A minibinder against a RelE/ParE family toxin

The target was a RelE/ParE family toxin from a type II toxin-antitoxin system of Segatella copri.

Target sequence: MEIKITWSTLAKQQLKDIGQYVADNFGERTANKSLERIVKKVNSLYVFPESGSFDKKYSTDSYTVRHLTIHPNVVYYIQFANQITIMAVAHEKQSPQTVSSMITRFIEHHTK

Starting binder, 92 residues: SLEEILKDLLKVLDEVKGDTPMARKVRRLAEEALRTGKEQEMAEKIRNHLLILATQVDPEENPDIIGEDAERGARVHKKLKSVWYRILYAEN

Predicted complex (target, then binder):
Amino acid sequence: MEIKITWSTLAKQQLKDIGQYVADNFGERTANKSLERIVKKVNSLYVFPESGSFDKKYSTDSYTVRHLTIHPNVVYYIQFANQITIMAVAHEKQSPQTVSSMITRFIEHHTK
Amino acid sequence: SLEEILKDLLKVLDEVKGDTPMARKVRRLAEEALRTGKEQEMAEKIRNHLLILATQVDPEENPDIIGEDAERGARVHKKLKSVWYRILYAEN
């Protein structure tokens, strides 16, 4: 089965915000390279969909939640069979409560 | 809209030097999406091939691209990457 990868509205906005922040503080070339690192890591999931670290807290028999680390960012994704959704692109220093809120809100909206 | 973005992509493809297999593939996919109205359904496939093309034209990744071709490659690389992000932000 062919892997499909979609990006949530939140993840798209977070990617845009990361690019803008890095461009404003370190220049556009640095921002482009930072975004390329994130995108490249996410695209590796087409070949290695289970390569992220397992997040048991949010995973069920029906779907798995995992994350990829691309310092200083962390990408959280959910997998249903061959469907992967990038739920969030957070900073590694974001609080556990903030991360939990982003993941549980996505899951709640996905099941409705 | 993805329709407008893909029309812009076709214009950027006219700036790619040569008639390479990847450039033909990206053009074919974009034209098919526009012809059939399946822009959203085909967006992911177009993005993935577009990223490969963007890498191929980048003189930073391909040191045998030199001179005027390197200047064109750098310019086109930026445009192709811009289109990639526009597609991502416009897909459902």

The site on the target combined a strand, K4 to W7, with a helical surface. That surface carried hydrophobic and aromatic residues such as L35, V39 and Y46 among charged ones such as K12, K16, K33, E36 and K40. The binder faced it with helices 3 and 4 and adjoining loops.

All structures and binding outcomes here were predicted in silico, not measured. Each mutant was made from, and compared with, the current lead, which at first was the starting binder.

1. E91->S appeared to impair predicted binding severely. In the lead, this loop residue hydrogen-bonded through its backbone to target K12. Serine has the same backbone, so that contact did not explain the loss, and the mutant could not be placed reliably on the target.

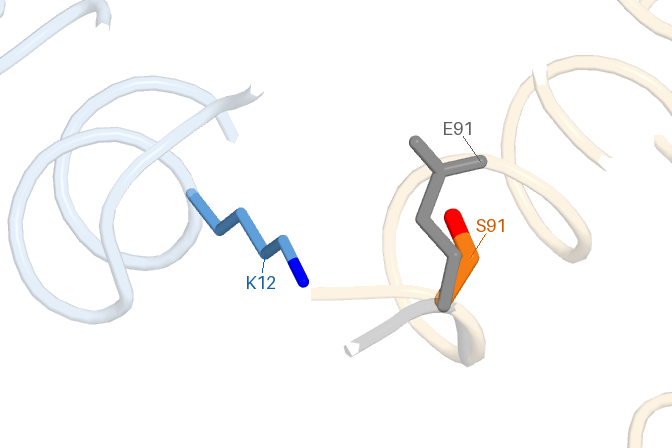
E91->S overlaid on the lead's pose near target K12, with the old side chain gray, the new one orange and the target blue. Here and below, any dashes link polar atoms that lie close in one sampled model; the discussion ignores those that don't recur across predictions.

2. Following W84->V/Y89->Q, the binder was predicted to bind far less tightly. On helix 4, W84 had rested against target V39, and Y89 against target K12 and K16. No dependable complex emerged for the mutant. Losing aromatic surface probably cost packing, though neither replacement could be blamed individually.

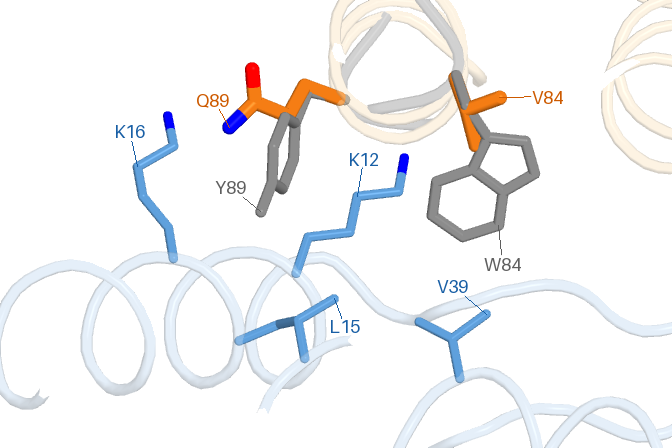
W84->V/Y89->Q overlaid on the lead's pose, with target K12, L15, K16 and V39.

3. Binding-wise, the E60->P mutant was computed to be impaired. The loop glutamate had formed salt bridges with target R29 and K33, whereas the mutant's placement was uncertain. Proline removes the charge and restricts the backbone, and either could have mattered.

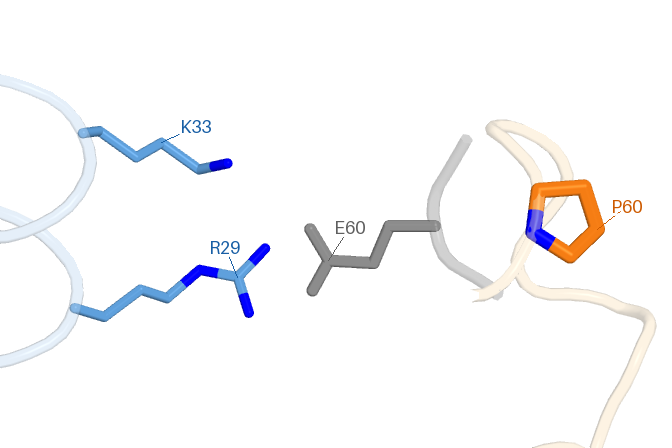
E60->P overlaid on the lead's pose, with target R29 and K33.

4. Had W84->V/Y85->K been adopted, the target would have been held far more weakly, by prediction. These helix 4 neighbours had covered target V39 and L35, respectively, and the mutant found no convincing fit. Lysine is a poor partner for a hydrophobic patch, but W84->V, shared with mutant 2, might have caused both losses.

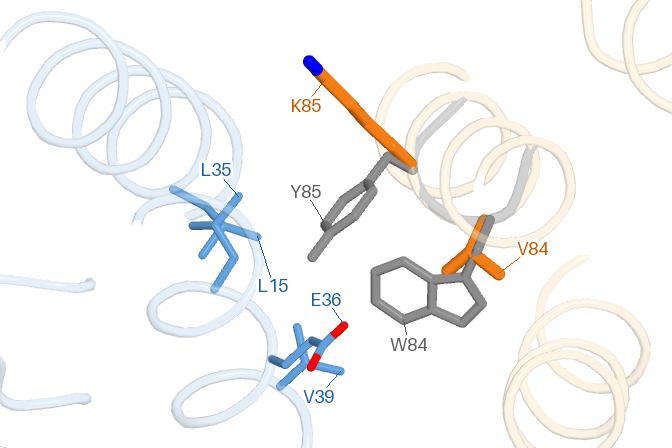
W84->V/Y85->K overlaid on the lead's pose, with target L15, L35, E36 and V39.

5. E91->Y appeared to weaken modelled binding greatly. The lead's backbone hydrogen bond to target K12 again offered no explanation, and the mutant's position was unresolved. With both a small and a large neutral residue faring badly, the glutamate's charge may have been useful near that lysine.

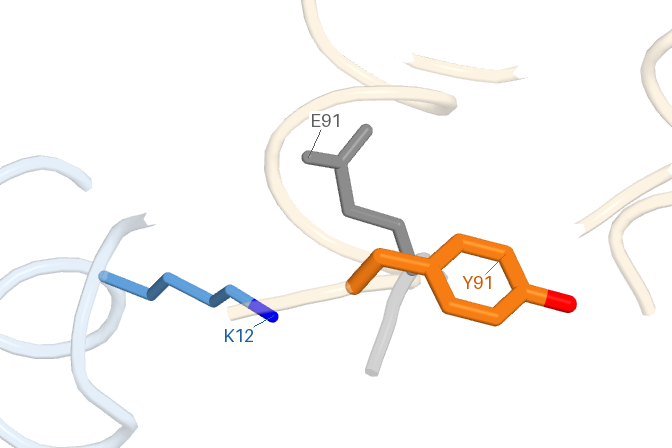
E91->Y overlaid on the lead's pose, with target K12.

6. Following K81->M, the binder was expected to bind far more tightly. On helix 4, a salt bridge with target E36 gave way to methionine packing against the same residue. Elsewhere, binder R47 gained a hydrogen bond to the backbone of target I5, and binder L51 settled against target V39 and N43, while binder N48 lost its hydrogen bond to target Y46. Stripping water from charged groups is costly, so a flexible nonpolar chain may have let the interface seat better. This mutant became the current lead.

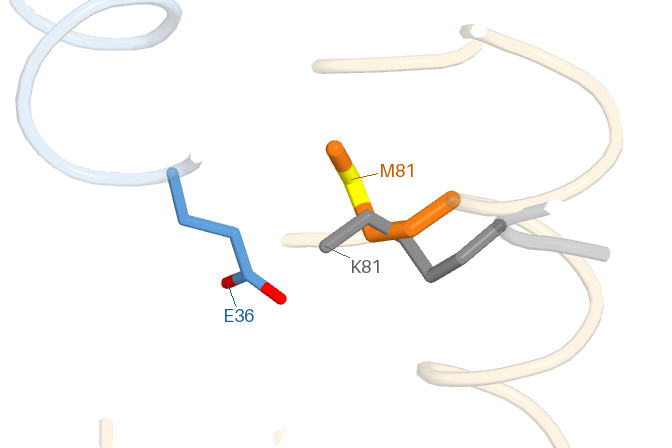
K81->M beside target E36.

7. Binding-wise, the E61->K mutant was predicted to be severely impaired. Loop residue E61 had made a salt bridge with target K40, and no trustworthy arrangement was found after the replacement. Reversing the charge probably turned attraction into repulsion.

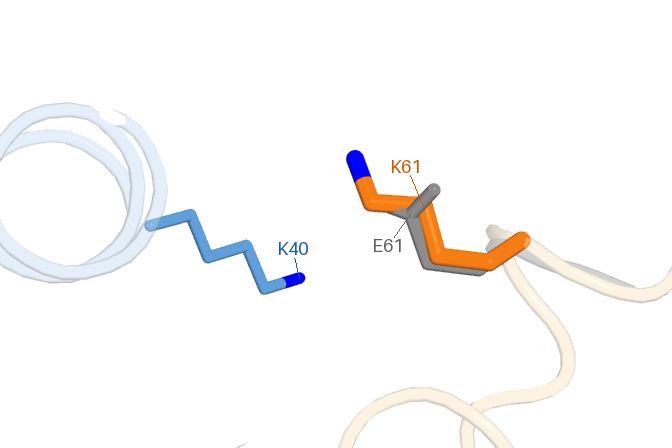
E61->K overlaid on the lead's pose, with target K40.

8. Had E44->Q been adopted, the computed hold on the target would have been much weaker. From helix 3, E44 had lain against target K4 and Y46 and hydrogen-bonded to Y46 and the backbone of target I5. Glutamine kept the bond to Y46, but its packing shifted to I5 and the backbone bond vanished. As the two side chains are similar in size, the carboxylate itself seemed important.

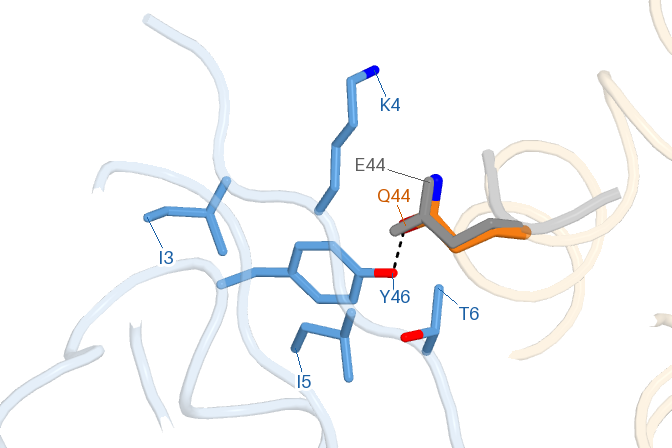
E44->Q among target I3, K4, I5, T6 and Y46.

9. E44->F appeared to damage predicted binding badly. Phenylalanine's side chain cannot reproduce the glutamate's hydrogen bonds to target I5 and Y46, and its ring may also have crowded the strand. The modelled complex was too uncertain to show new contacts.

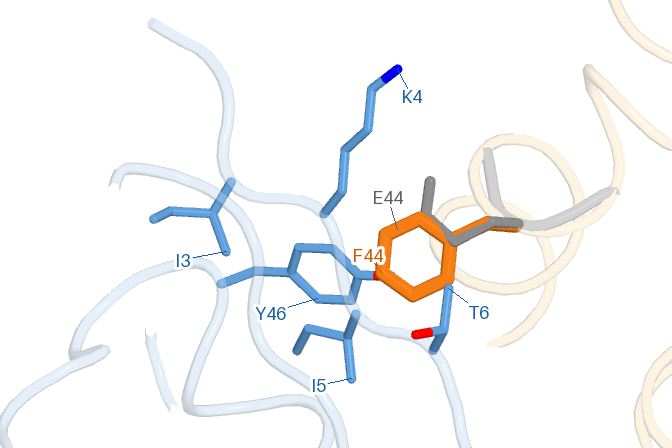
E44->F overlaid on the lead's pose, with target K4, I5 and Y46.

10. Following Y85->F/Y89->F, the binder was predicted to bind more tightly. On helix 4, F85 kept the contact with target L35 and added V39, while F89 stayed against target K12 and K16. Binder L51 lost its contact with target V39. Shedding the hydroxyls plausibly suited these nonpolar surfaces, including the lysines' hydrocarbon stems, although each replacement's share was unknown. Both were carried into the current lead.

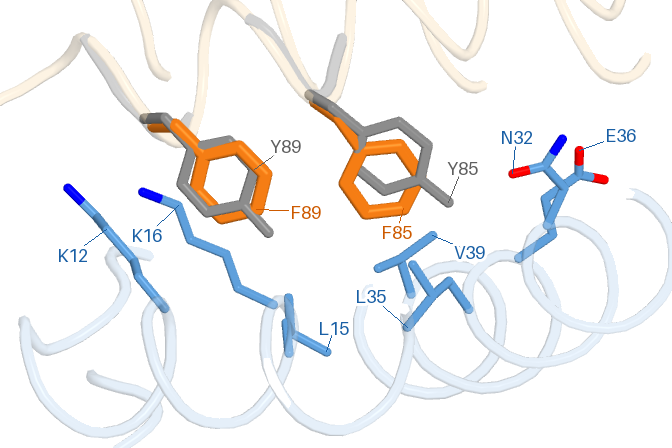
Y85->F/Y89->F with target K12, K16, L35 and V39.

11. Binding-wise, the F85->I mutant was modelled as impaired. Isoleucine still touched target L35 and V39, and binder L51, E60 and W84 gained contacts with target Y46, K40 and W7, respectively. However, binder E44 lost its packing against target K4 and its hydrogen bonds to I5 and Y46. The smaller, branched side chain may have shifted the binder at the expense of that polar anchor.

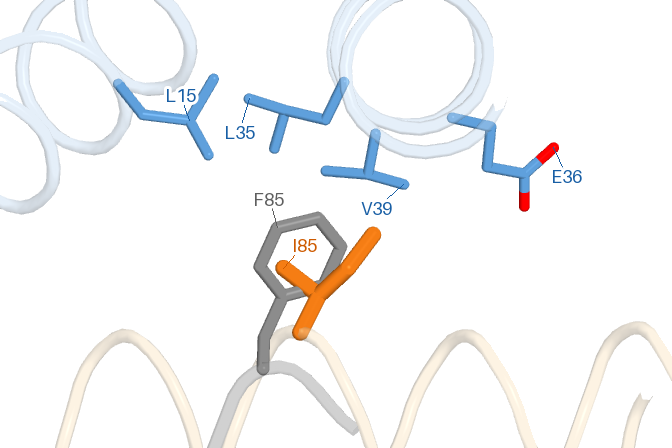
F85->I with target L15, L35, E36 and V39.

12. Had L88->Y been adopted, a far weaker hold on the target would have been expected. Near the end of helix 4, L88 had nestled against target W7 and K12, its backbone hydrogen-bonding to K12. The mutant had no well-defined binding position, perhaps because tyrosine was too large for that space.

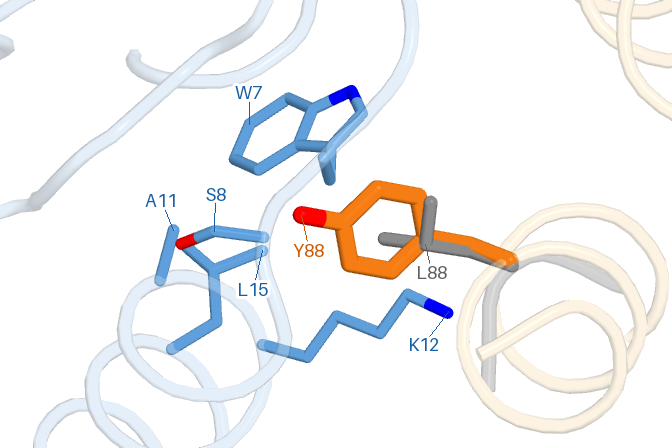
L88->Y overlaid on the lead's pose, with target W7, S8, A11, K12 and L15.

13. R47->L appeared to reduce computed binding sharply. The helix 3 arginine had hydrogen-bonded to the backbone of target I5, whereas leucine made no lasting contact. Binder E44 also lost its packing against target K4 and its bond to Y46, and binder L51 traded target K40 for V39. New packing and a salt bridge between binder E91 and target K12 apparently could not offset the looser grip on the strand.

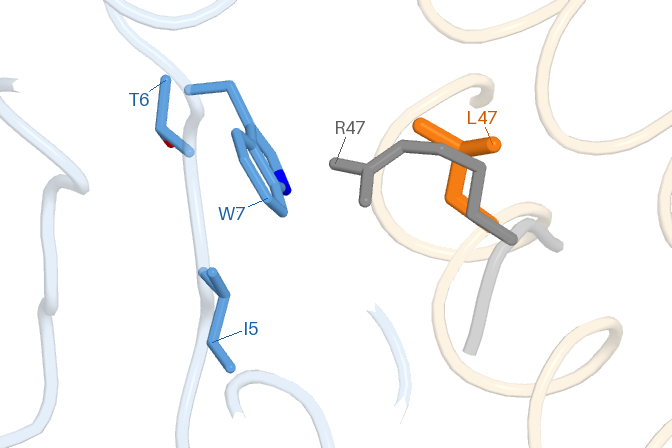
R47->L beside target I5, T6 and W7.

14. Following E44->L, the binder was predicted to bind much less tightly. Leucine still leaned on target K4 but lacked the hydrogen bonds to I5 and Y46. Binder R47 lost its own bond to target I5, binder L51 left target K40, and binder N48 exchanged packing against target Y46 for a hydrogen bond. Packing alone seemed unable to stand in for the glutamate's polar contacts.

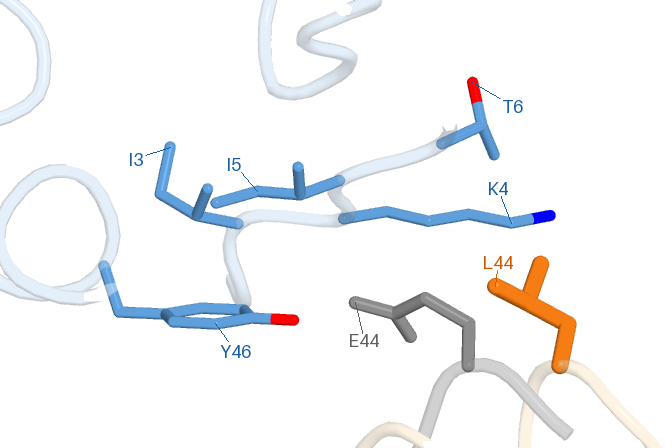
E44->L among target I3, K4, I5, T6 and Y46.

15. Binding-wise, the N48->K mutant was predicted to be improved. Both residues lay against target Y46 from helix 3, and binder L51 regained its contact with target V39. Lysine's longer hydrocarbon stem may have covered the ring better, though the contacts did not establish this. The mutant became the current lead.

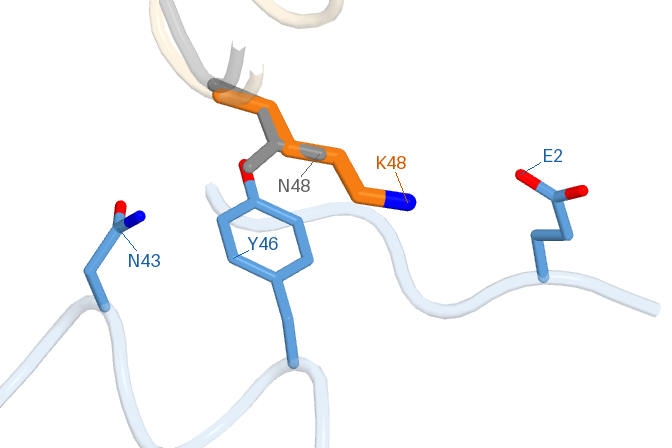
N48->K with target E2, N43 and Y46.

16. Had E60->D been adopted, the target would have been held about equally tightly in the model. Aspartate preserved the loop's salt bridge with target K33. Taken with the proline mutant, this suggested that side-chain length was negotiable in a loop that stayed acidic and flexible. The current lead kept E60.

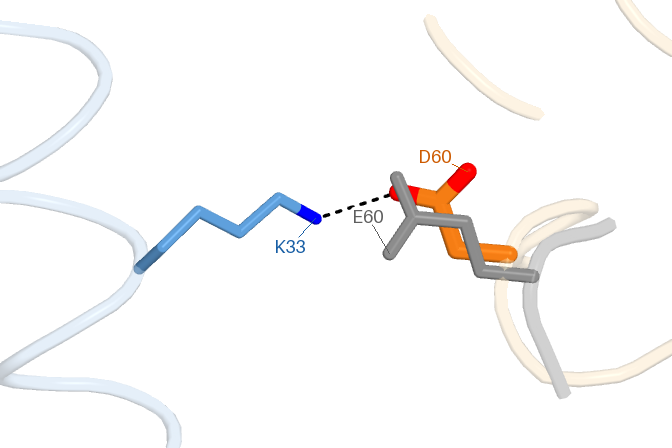
E60->D beside target K33.

17. R47->V appeared to impair predicted binding greatly. The hydrogen bond to the backbone of target I5 disappeared, and valine formed no persistent contact in its place. Like leucine, it presumably lacked the reach and the hydrogen-bond donors to engage the strand.

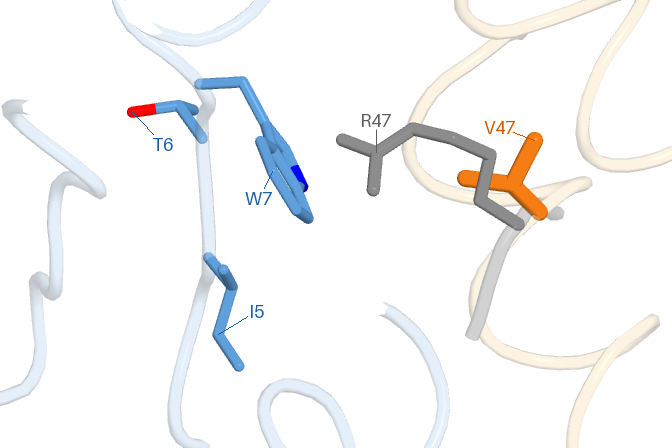
R47->V beside target I5, T6 and W7.

18. Following T55->E/F89->E, the binder was expected to bind about as tightly as the current lead. On helix 3, T55 had only grazed target K40, while E55 packed against it. On helix 4, packing against target K12 and K16 gave way to a salt bridge with K16. Binder W84 gained contact with target W7, and binder L51 lost target K40. Gains and losses may have cancelled, and neither replacement was kept.

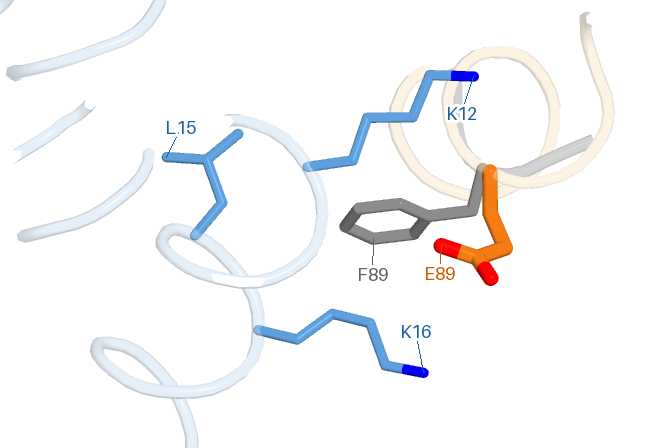
F89->E with target K12, L15 and K16.

The best design overall was mutant 15, which carried N48->K/K81->M/Y85->F/Y89->F. It was predicted to bind far better than the starting binder, with a confidently modelled interface.

Final sequence: SLEEILKDLLKVLDEVKGDTPMARKVRRLAEEALRTGKEQEMAEKIRKHLLILATQVDPEENPDIIGEDAERGARVHKKLMSVWFRILFAEN

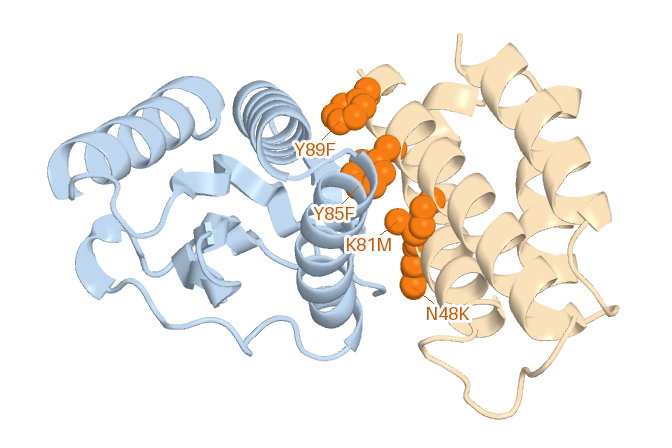
The final complex, with the target pale blue, the binder pale orange and the side chains that differ from the start as orange spheres.

At the target's strand, the predictions favored specific polar contacts from helix 3: glutamate at binder position 44 and arginine at 47, both hydrogen-bonded to the backbone of target I5. Nearby, lysine was preferred to asparagine at 48, against target Y46, while binder L51 covered target V39, K40 and N43.

Along helix 4, they favored mostly nonpolar packing: methionine over lysine at 81 against target E36, phenylalanine at 85 against target L35 and V39, and leucine at 88 against target W7 and K12. Binder W84 and F89 completed this face, although those positions were only changed alongside others, and glutamate at 89 was tolerated together with T55->E.

In the loops, they favored acids near the target's lysines: glutamate or aspartate at 60 for K33, glutamate at 61 for K40, and glutamate at 91 near K12. Binder D58 also paired with target K40, and binder H77 hydrogen-bonded to target E36, but neither was varied.

The predictions argued against neutral residues at binder positions 44 and 91, aliphatic ones at 47, proline at 60, a positive charge at 61, isoleucine at 85, tyrosine at 88, and removing the ring at 84 together with that at 85 or 89.